User: The target is a Fido domain-containing protein from the Terrabacteria group.

Target sequence: MFLRFGGDVYPSLEEKAANLLYFIIKDHPYTDGCKRIAASLFLEFLARNNALYKDGVKIISDGALVAITLMIAESRAEEKEIMVKLVMNFLAM

Starting minibinder: ESKFEKAFTRLLDVVKSKAGTKKAELASDFEEIAFAMYNLVEENKDEKIADMLAEKLESMIKALEQ

The predicted pose of the binder on its target:
């Protein structure tokens, strides 16, 4: 039954990357170094999957990524879906 | 005009006002995020999402005006 509706239930690359960023930051909310590590792991994940650049343009500037990590760190748990969607929106642009 | 649209317009005005100042780079970073928020609001058309993102925009404005 499950598989006949399009096969595997795997998150998209964009969803995986956004969740990676979100959860690393939320697991370490009080450490500024962890925000930089989270951003670096996020970018490395994208680079390894050939998703860091679109048409030769980086999908998100370093400064914007830092600002988003701060926004995620300060967000409430009920805002998770919106934070993940915001990160995914960058990746789909 | 919604809360989000008011905050978005206000953010863009504040960003323009920071050109040539020490906050120009931060303002540019916030503008990049604001356009991603705009796209998300347009795609979802959900007032709850728009209201939450408007709060984030207002926080960005506050940070730029410090």
């Amino acid at each position: 039954m499950f598989l006949r509706f399009g096969g595997d239930v795997y998150p998209s690359l964009e969803e995986k990357a956004a969740n990676l960023l979100y959860f690393i930051i939320k697991d370490h909310p009080y450490t500024d170094g962890c925000k930089r590590i989270a951003a670096s792991l996020f970018l490395e994940f994208l680079a390894r999957n050939n998703a860091l650049y679109k048409d030769g343009v980086k999908i998100i500037s370093d400064g914007a990524l830092v600002a988003i990590t701060l926004m995620i760190a300060e967000s409430r748990a009920e805002e998770k879906e919106i934070m993940v969607k915001l990160v995914m929106n960058f990746l789909a642009m | 005009e919604s809360k989000f649209e008011k905050a978005f317009t206000r953010l863009l005005d504040v960003v323009k006002s920071k050109a040539g100042t020490k906050k120009a780079e931060l303002a540019s970073d916030f503008e990049e995020i604001a356009f991603a928020m705009y796209n998300l609001v347009e795609e979802n058309k959900d007032e709850k999402i728009a209201d939450m993102l408007a709060e984030k925009l207002e926080s960005m404005i506050k940070a730029l005006e410090q």

Advisor: Nothing here is measured; all structures and effects on binding are a model's predictions.

User: The first candidate is E55A. In helix 3, the binder's E55 sits near the target's similarly charged E79. What happens?

Advisor: Predicted binding is essentially unchanged, so the starting design remains the incumbent. A55 makes no steady target contact, and the repulsion it removes probably costs little.

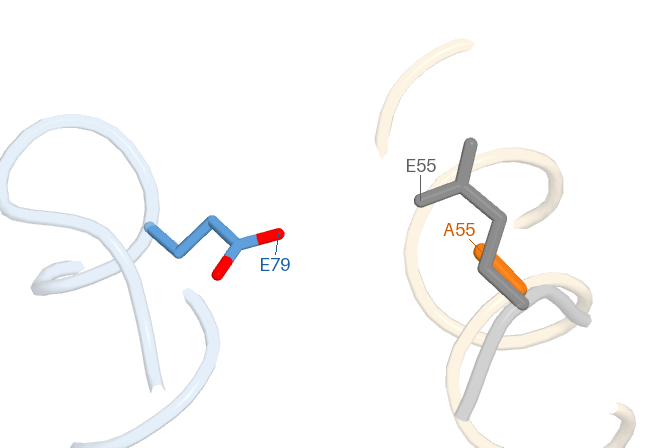
E55A near target E79, with the old side chain gray, the new one orange and target residues blue. Only one of the repeated predictions is pictured each time, with dashes for its possible hydrogen bonds; the text goes by what most predictions agree on, which may be fewer bonds.

User: What about I33D with A36Y, in helix 2? I33 rests against the target's A64, A67, I68 and F90, and A36 against F90.

Advisor: This candidate badly underperforms in silico, and the model cannot place it reliably. A charge in a nonpolar patch or a crowded tyrosine could be responsible; the pair does not separate them.

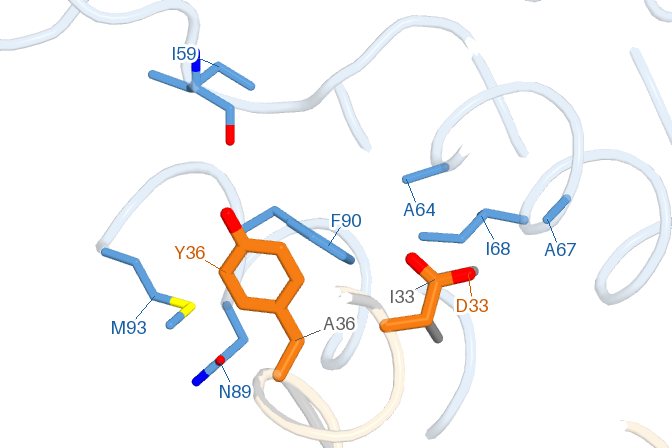
I33D and A36Y laid onto the earlier pose, near target A64, A67, I68 and F90.

User: D29, also in helix 2, lies against the target's G63 and A64. How does D29E fare?

Advisor: The modelled interaction gets much weaker, with no dependable pose. Glutamate keeps the charge and adds one carbon, which suggests that extra length fits poorly against these small target residues.

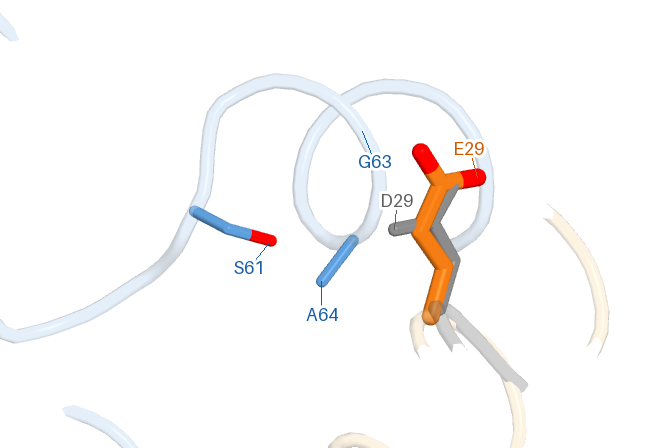
D29E beside target S61, G63 and A64.

User: Next is K56F. In helix 3, K56 touches the target's M71 and forms a salt bridge with its E79.

Advisor: Predicted binding is sharply reduced, and the binder's placement becomes uncertain. Lysine offers a hydrocarbon stem to the methionine and a positive tip to the glutamate. A rigid, uncharged ring presumably cannot fill both roles.

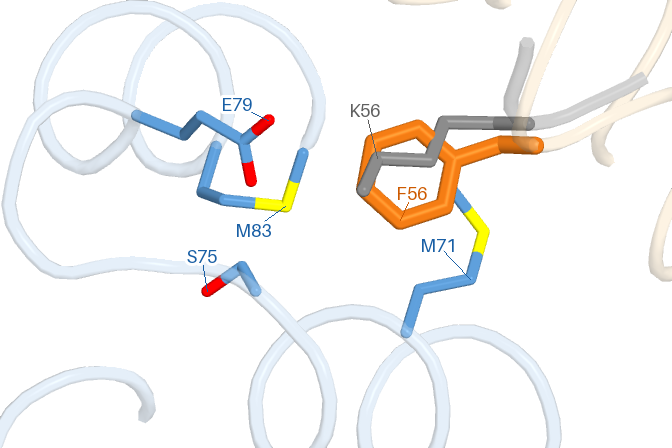
K56F among target M71, S75, E79 and M83.

User: And D29Q, replacing the aspartate that meets the target's G63 and A64?

Advisor: It underperforms by a wide margin in silico, leaving no trustworthy contacts to read. Glutamine is about as long as glutamate but neutral, so length is the likelier shared problem.

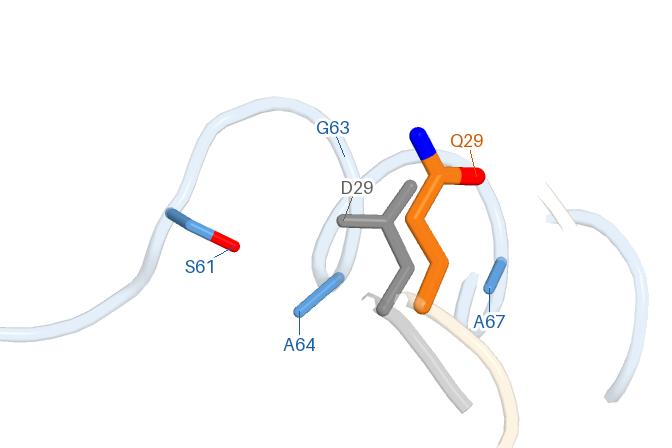
D29Q near target S61, G63, A64 and A67.

User: What does I33L do? The isoleucine contacts the target's A64, A67, I68 and F90.

Advisor: The modelled interaction gets far weaker. L33 keeps the target's A67 and I68 but trades A64 and F90 for M71 and L86, while the binder's M60 also reaches M71. Leucine is just as large but branches farther out, so shape seems to matter beyond hydrophobicity.

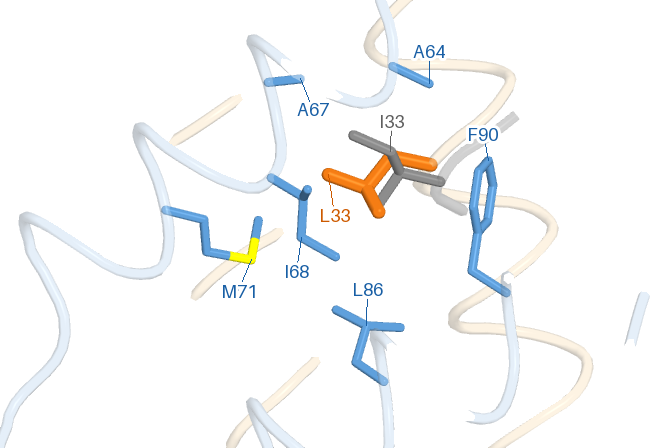
I33L amid target A64, A67, I68, M71, L86 and F90.

User: Consider E43Q with K56P. E43, in helix 2, grazes the target's N89, and K56 engages its M71 and E79.

Advisor: Predicted binding is greatly reduced, and no convincing complex emerges. Proline cannot form the salt bridge and tends to break helices, making it the main suspect, though it is not tested alone.

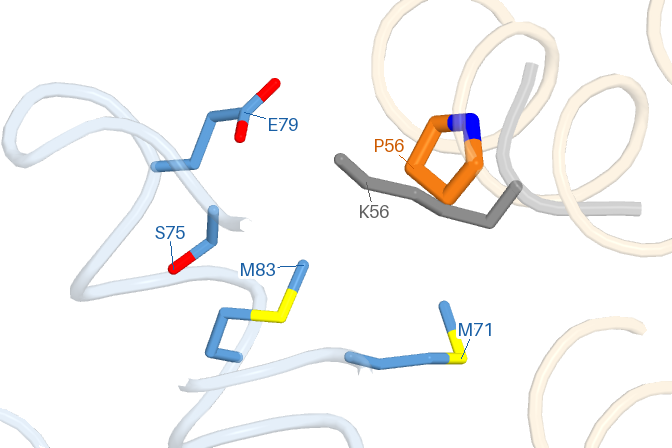
K56P near target M71, E79 and M83.

User: How about A36V with M52K? A36 touches the target's F90, and M52, in helix 3, leans on its E79 and I82.

Advisor: In silico, the pair underperforms heavily and has no reliable placement. Valine's branching may suit this helical site poorly, or lysine may spoil the packing against the target's I82.

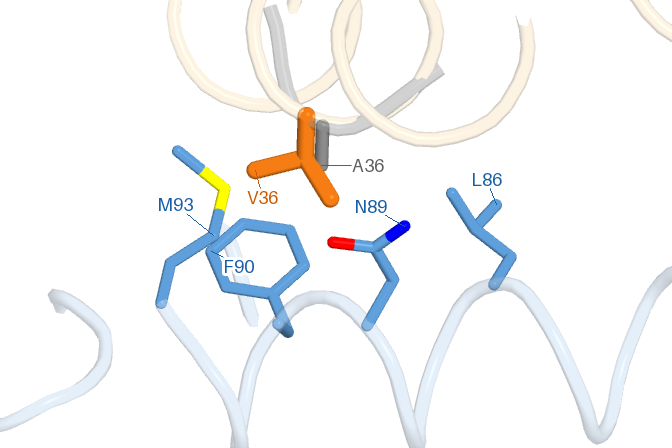
A36V facing target L86, N89, F90 and M93.

User: What if that alanine against the target's F90 takes the swap A36K?

Advisor: Predicted binding is improved, and this candidate becomes the incumbent. K36 keeps the target's F90 and adds N89. Lysine is comfortable in helices, and its flexible stem can plausibly lie along both residues without crowding them.

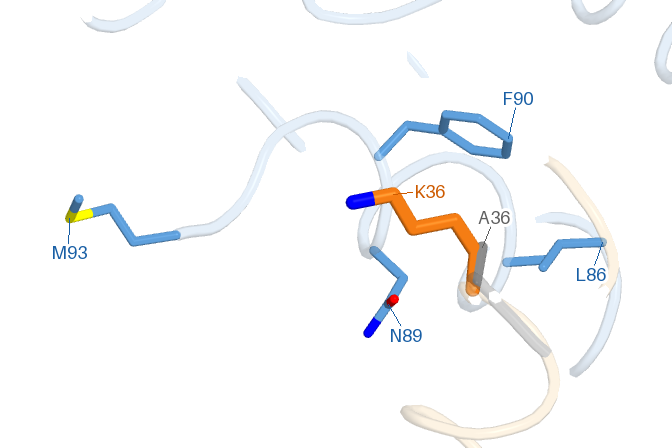
A36K alongside target L86, N89, F90 and M93.

User: On that background come D29E and E32Y. D29 meets the target's G63 and A64. E32, in helix 2, touches the target's A64 and F90 and hydrogen-bonds to its S61 side chain and backbone.

Advisor: The modelled interaction gets much weaker, and the pose is unresolved. D29E is already damaging alone in the starting design, so the tyrosine's share is unknown.

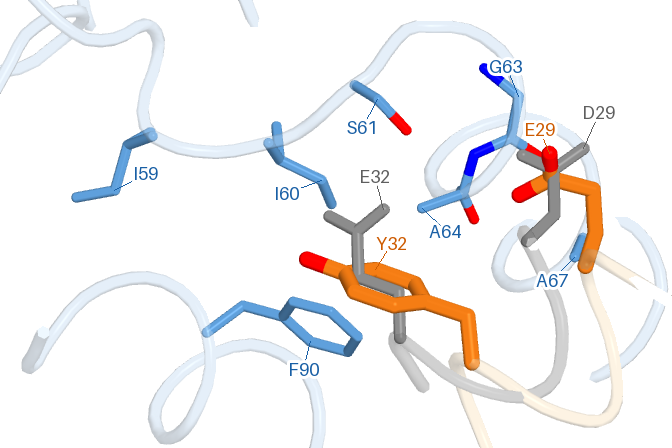
E32Y and D29E near target S61, G63, A64 and F90.

User: Now E32D, I33V and E43Y together. On the target, E32 bonds to S61, I33 touches A64, A67 and I68, and E43 brushes N89.

Advisor: This candidate underperforms the incumbent in silico. D32 only skims the target's F90, V33 contacts its A64, I68 and F90, and Y43 has no steady partner. The binder's D29 gives up target A64 for a hydrogen bond to S61, K36 gains a backbone hydrogen bond with target N89, and M52 meets target E79. Those gains apparently fail to offset the shorter side chains at 32 and 33, though no single swap can be blamed.

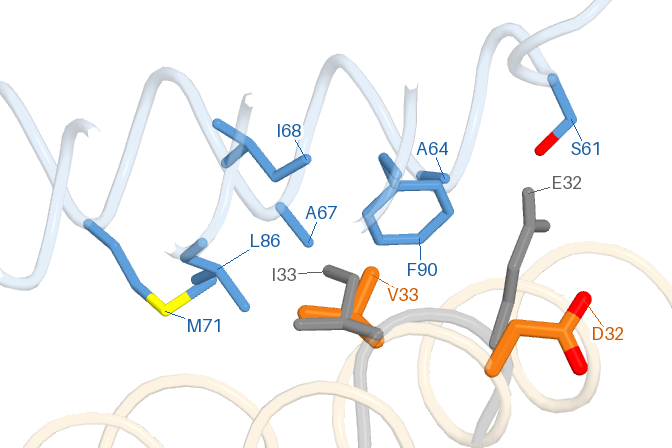
I33V and E32D near target S61, A64, A67, I68 and F90.

User: What of D29L, K36V and E55D? D29 lies on the target's G63 and A64, and K36 on its N89 and F90. In this incumbent, E55 forms a salt bridge with target R76 while staying near E79.

Advisor: Predicted binding is severely reduced, with no credible arrangement of the complex. Valine at 36 again appears in a poor candidate, but again in company, so the cause stays open.

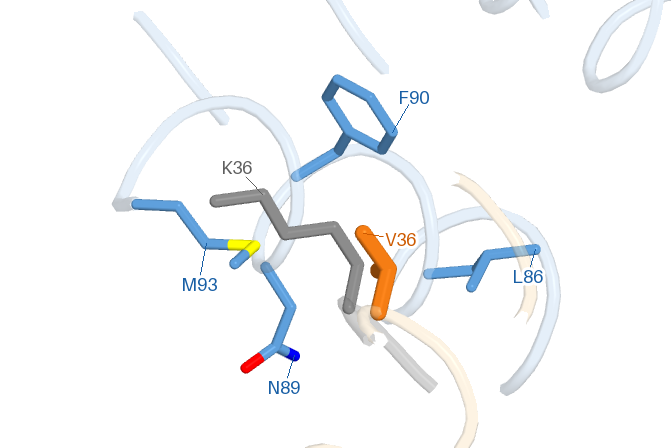
K36V beside target L86, N89, F90 and M93.

User: Suppose D29E is paired with F30L. D29 contacts the target's G63 and A64, and its helix 2 neighbor F30 rests on target A67.

Advisor: The modelled interaction gets weaker. E29 keeps only the target's G63, and L30 hardly reaches A67. Thinner packing at either position could account for the loss.

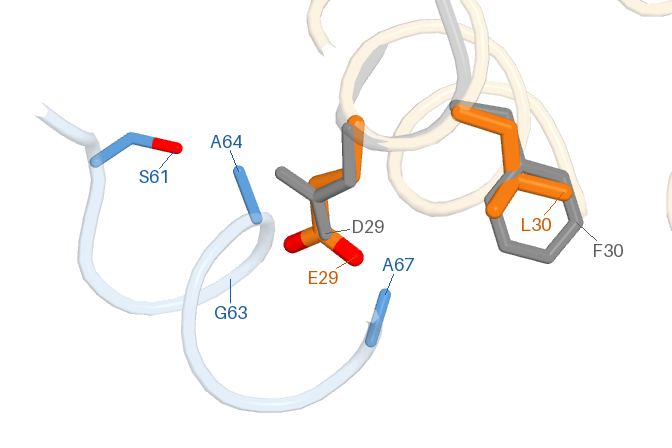
D29E and F30L by target S61, G63, A64 and A67.

User: And E32G alone? The glutamate bonds to the target's S61 and touches its A64 and F90.

Advisor: It underperforms drastically in silico, and the model finds no firm pose. Glycine removes the whole side chain and makes a helix floppier; either effect may matter.

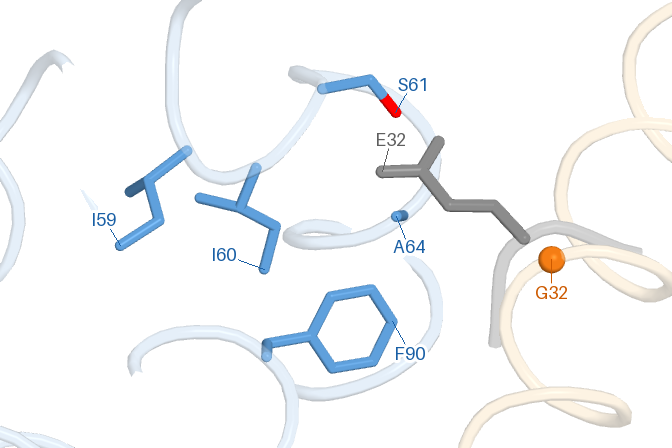
E32G near target S61, A64 and F90.

User: Next are E1Q and F30Y. E1 is in a loop with no steady target contact, while F30 sits on the target's A67.

Advisor: This candidate outperforms the incumbent in silico, so both swaps carry forward with A36K. Q1 still has no lasting partner, and Y30 still sits on target A67. Tyrosine preserves the aromatic ring, but the contacts do not explain the gain or say which swap provides it.

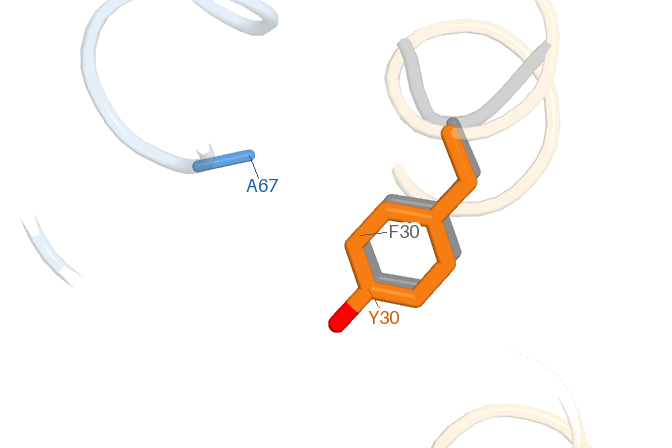
F30Y next to target A67.

User: How do D29V, K36M and E43Q fare? On the target, D29 touches G63 and A64, K36 now reaches N89, F90 and M93, and E43 grazes N89.

Advisor: Predicted binding is about the same, and the incumbent stays. V29 and Q43 keep the old contacts, while M36 lies against the target's I60 and F90. The binder's N39 hydrogen-bonds to target N89 and touches M93, and its L40 also meets N89. However, Y30 loses target A67, and E32 and I33 lose target F90. Gains and losses may cancel, and position 29 seems not to require a charge here.

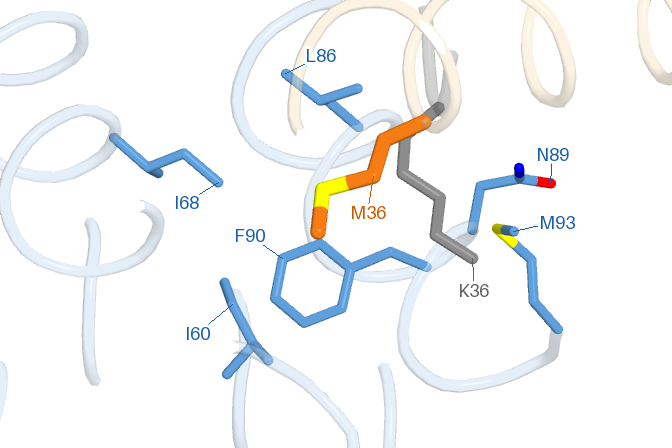
K36M among target I60, N89, F90 and M93.

User: What about F35I? F35 is in helix 2 and has no persistent target contact.

Advisor: The modelled interaction is virtually unchanged, so the swap is not kept. I35 has no steady partner either, which probably explains the tolerance.

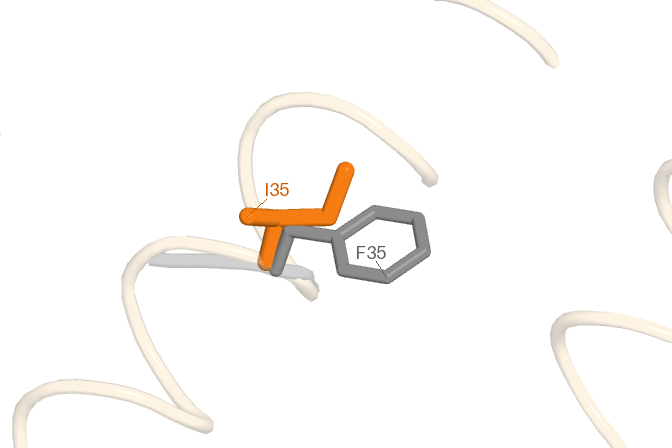
F35I, with no target residue close enough to be drawn.

User: Take E32N, K36A and N44E, all in helix 2. On the target, E32 bonds to S61 and touches A64 and F90, K36 meets N89, F90 and M93, and N44 hydrogen-bonds to K85.

Advisor: Predicted binding is improved, making this the incumbent. E44 forms a salt bridge with the target's K85, A36 keeps the lysine's partners, and N32 retains only target F90. The binder's D29 takes up a hydrogen bond to target S61, and M52 meets target E79. Meanwhile, I33 loses target A67, and E55 is no longer close to E79. The new charge pair is a plausible contributor, but none of these swaps is isolated.

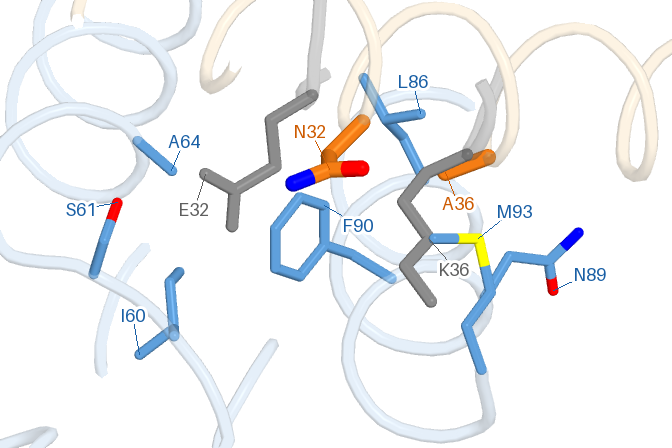
K36A and E32N near target S61, A64, N89, F90 and M93.

User: Which design is best overall?

Advisor: That last candidate, which far outperforms the start in silico and has a confidently predicted interface. It carries E1Q, F30Y, E32N and N44E, with position 36 back at alanine.

Final sequence: QSKFEKAFTRLLDVVKSKAGTKKAELASDYENIAFAMYNLVEEEKDEKIADMLAEKLESMIKALEQ

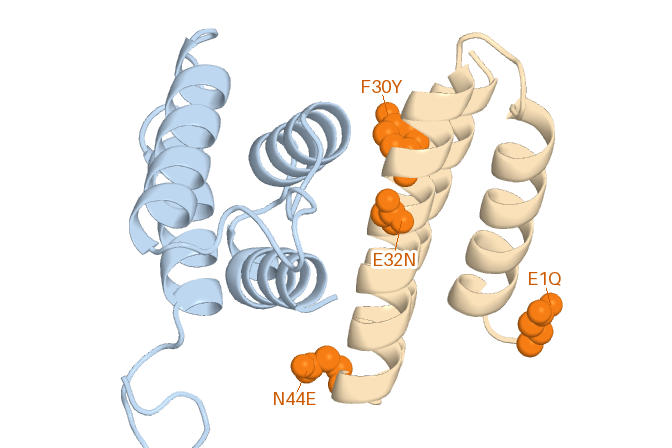
The final complex, with the target pale blue, the binder pale orange and side chains that differ from the start as orange spheres.

User: So what does this target want from a binder?

Advisor: The predictions favor a nonpolar face across helices 2 and 3, edged with complementary charges. At its center, the binder's I33 meets the target's I68 and F90, and isoleucine is strongly preferred to leucine. The binder's M37, L40, I49, M52, L53 and M60 cover the target's M71, I82 and L86, though none is varied alone. Lysine at 56 pairs with target E79 while lying against M71 and M83, and glutamate at 44 pairs with target K85.

They also favor a short side chain at 29, against the target's G63 and A64, and probably an aromatic ring at 30, over its A67. Position 32 takes glutamate, or asparagine in the final combination. Position 36, facing target F90, accepts alanine or lysine, while 35 and 55 each tolerate the single swap tried.

The predictions argue against glutamate or glutamine at 29, glycine at 32, leucine at 33 and phenylalanine at 56. Aspartate at 33, valine or tyrosine at 36 and proline at 56 also look risky, although that evidence comes only from combined swaps.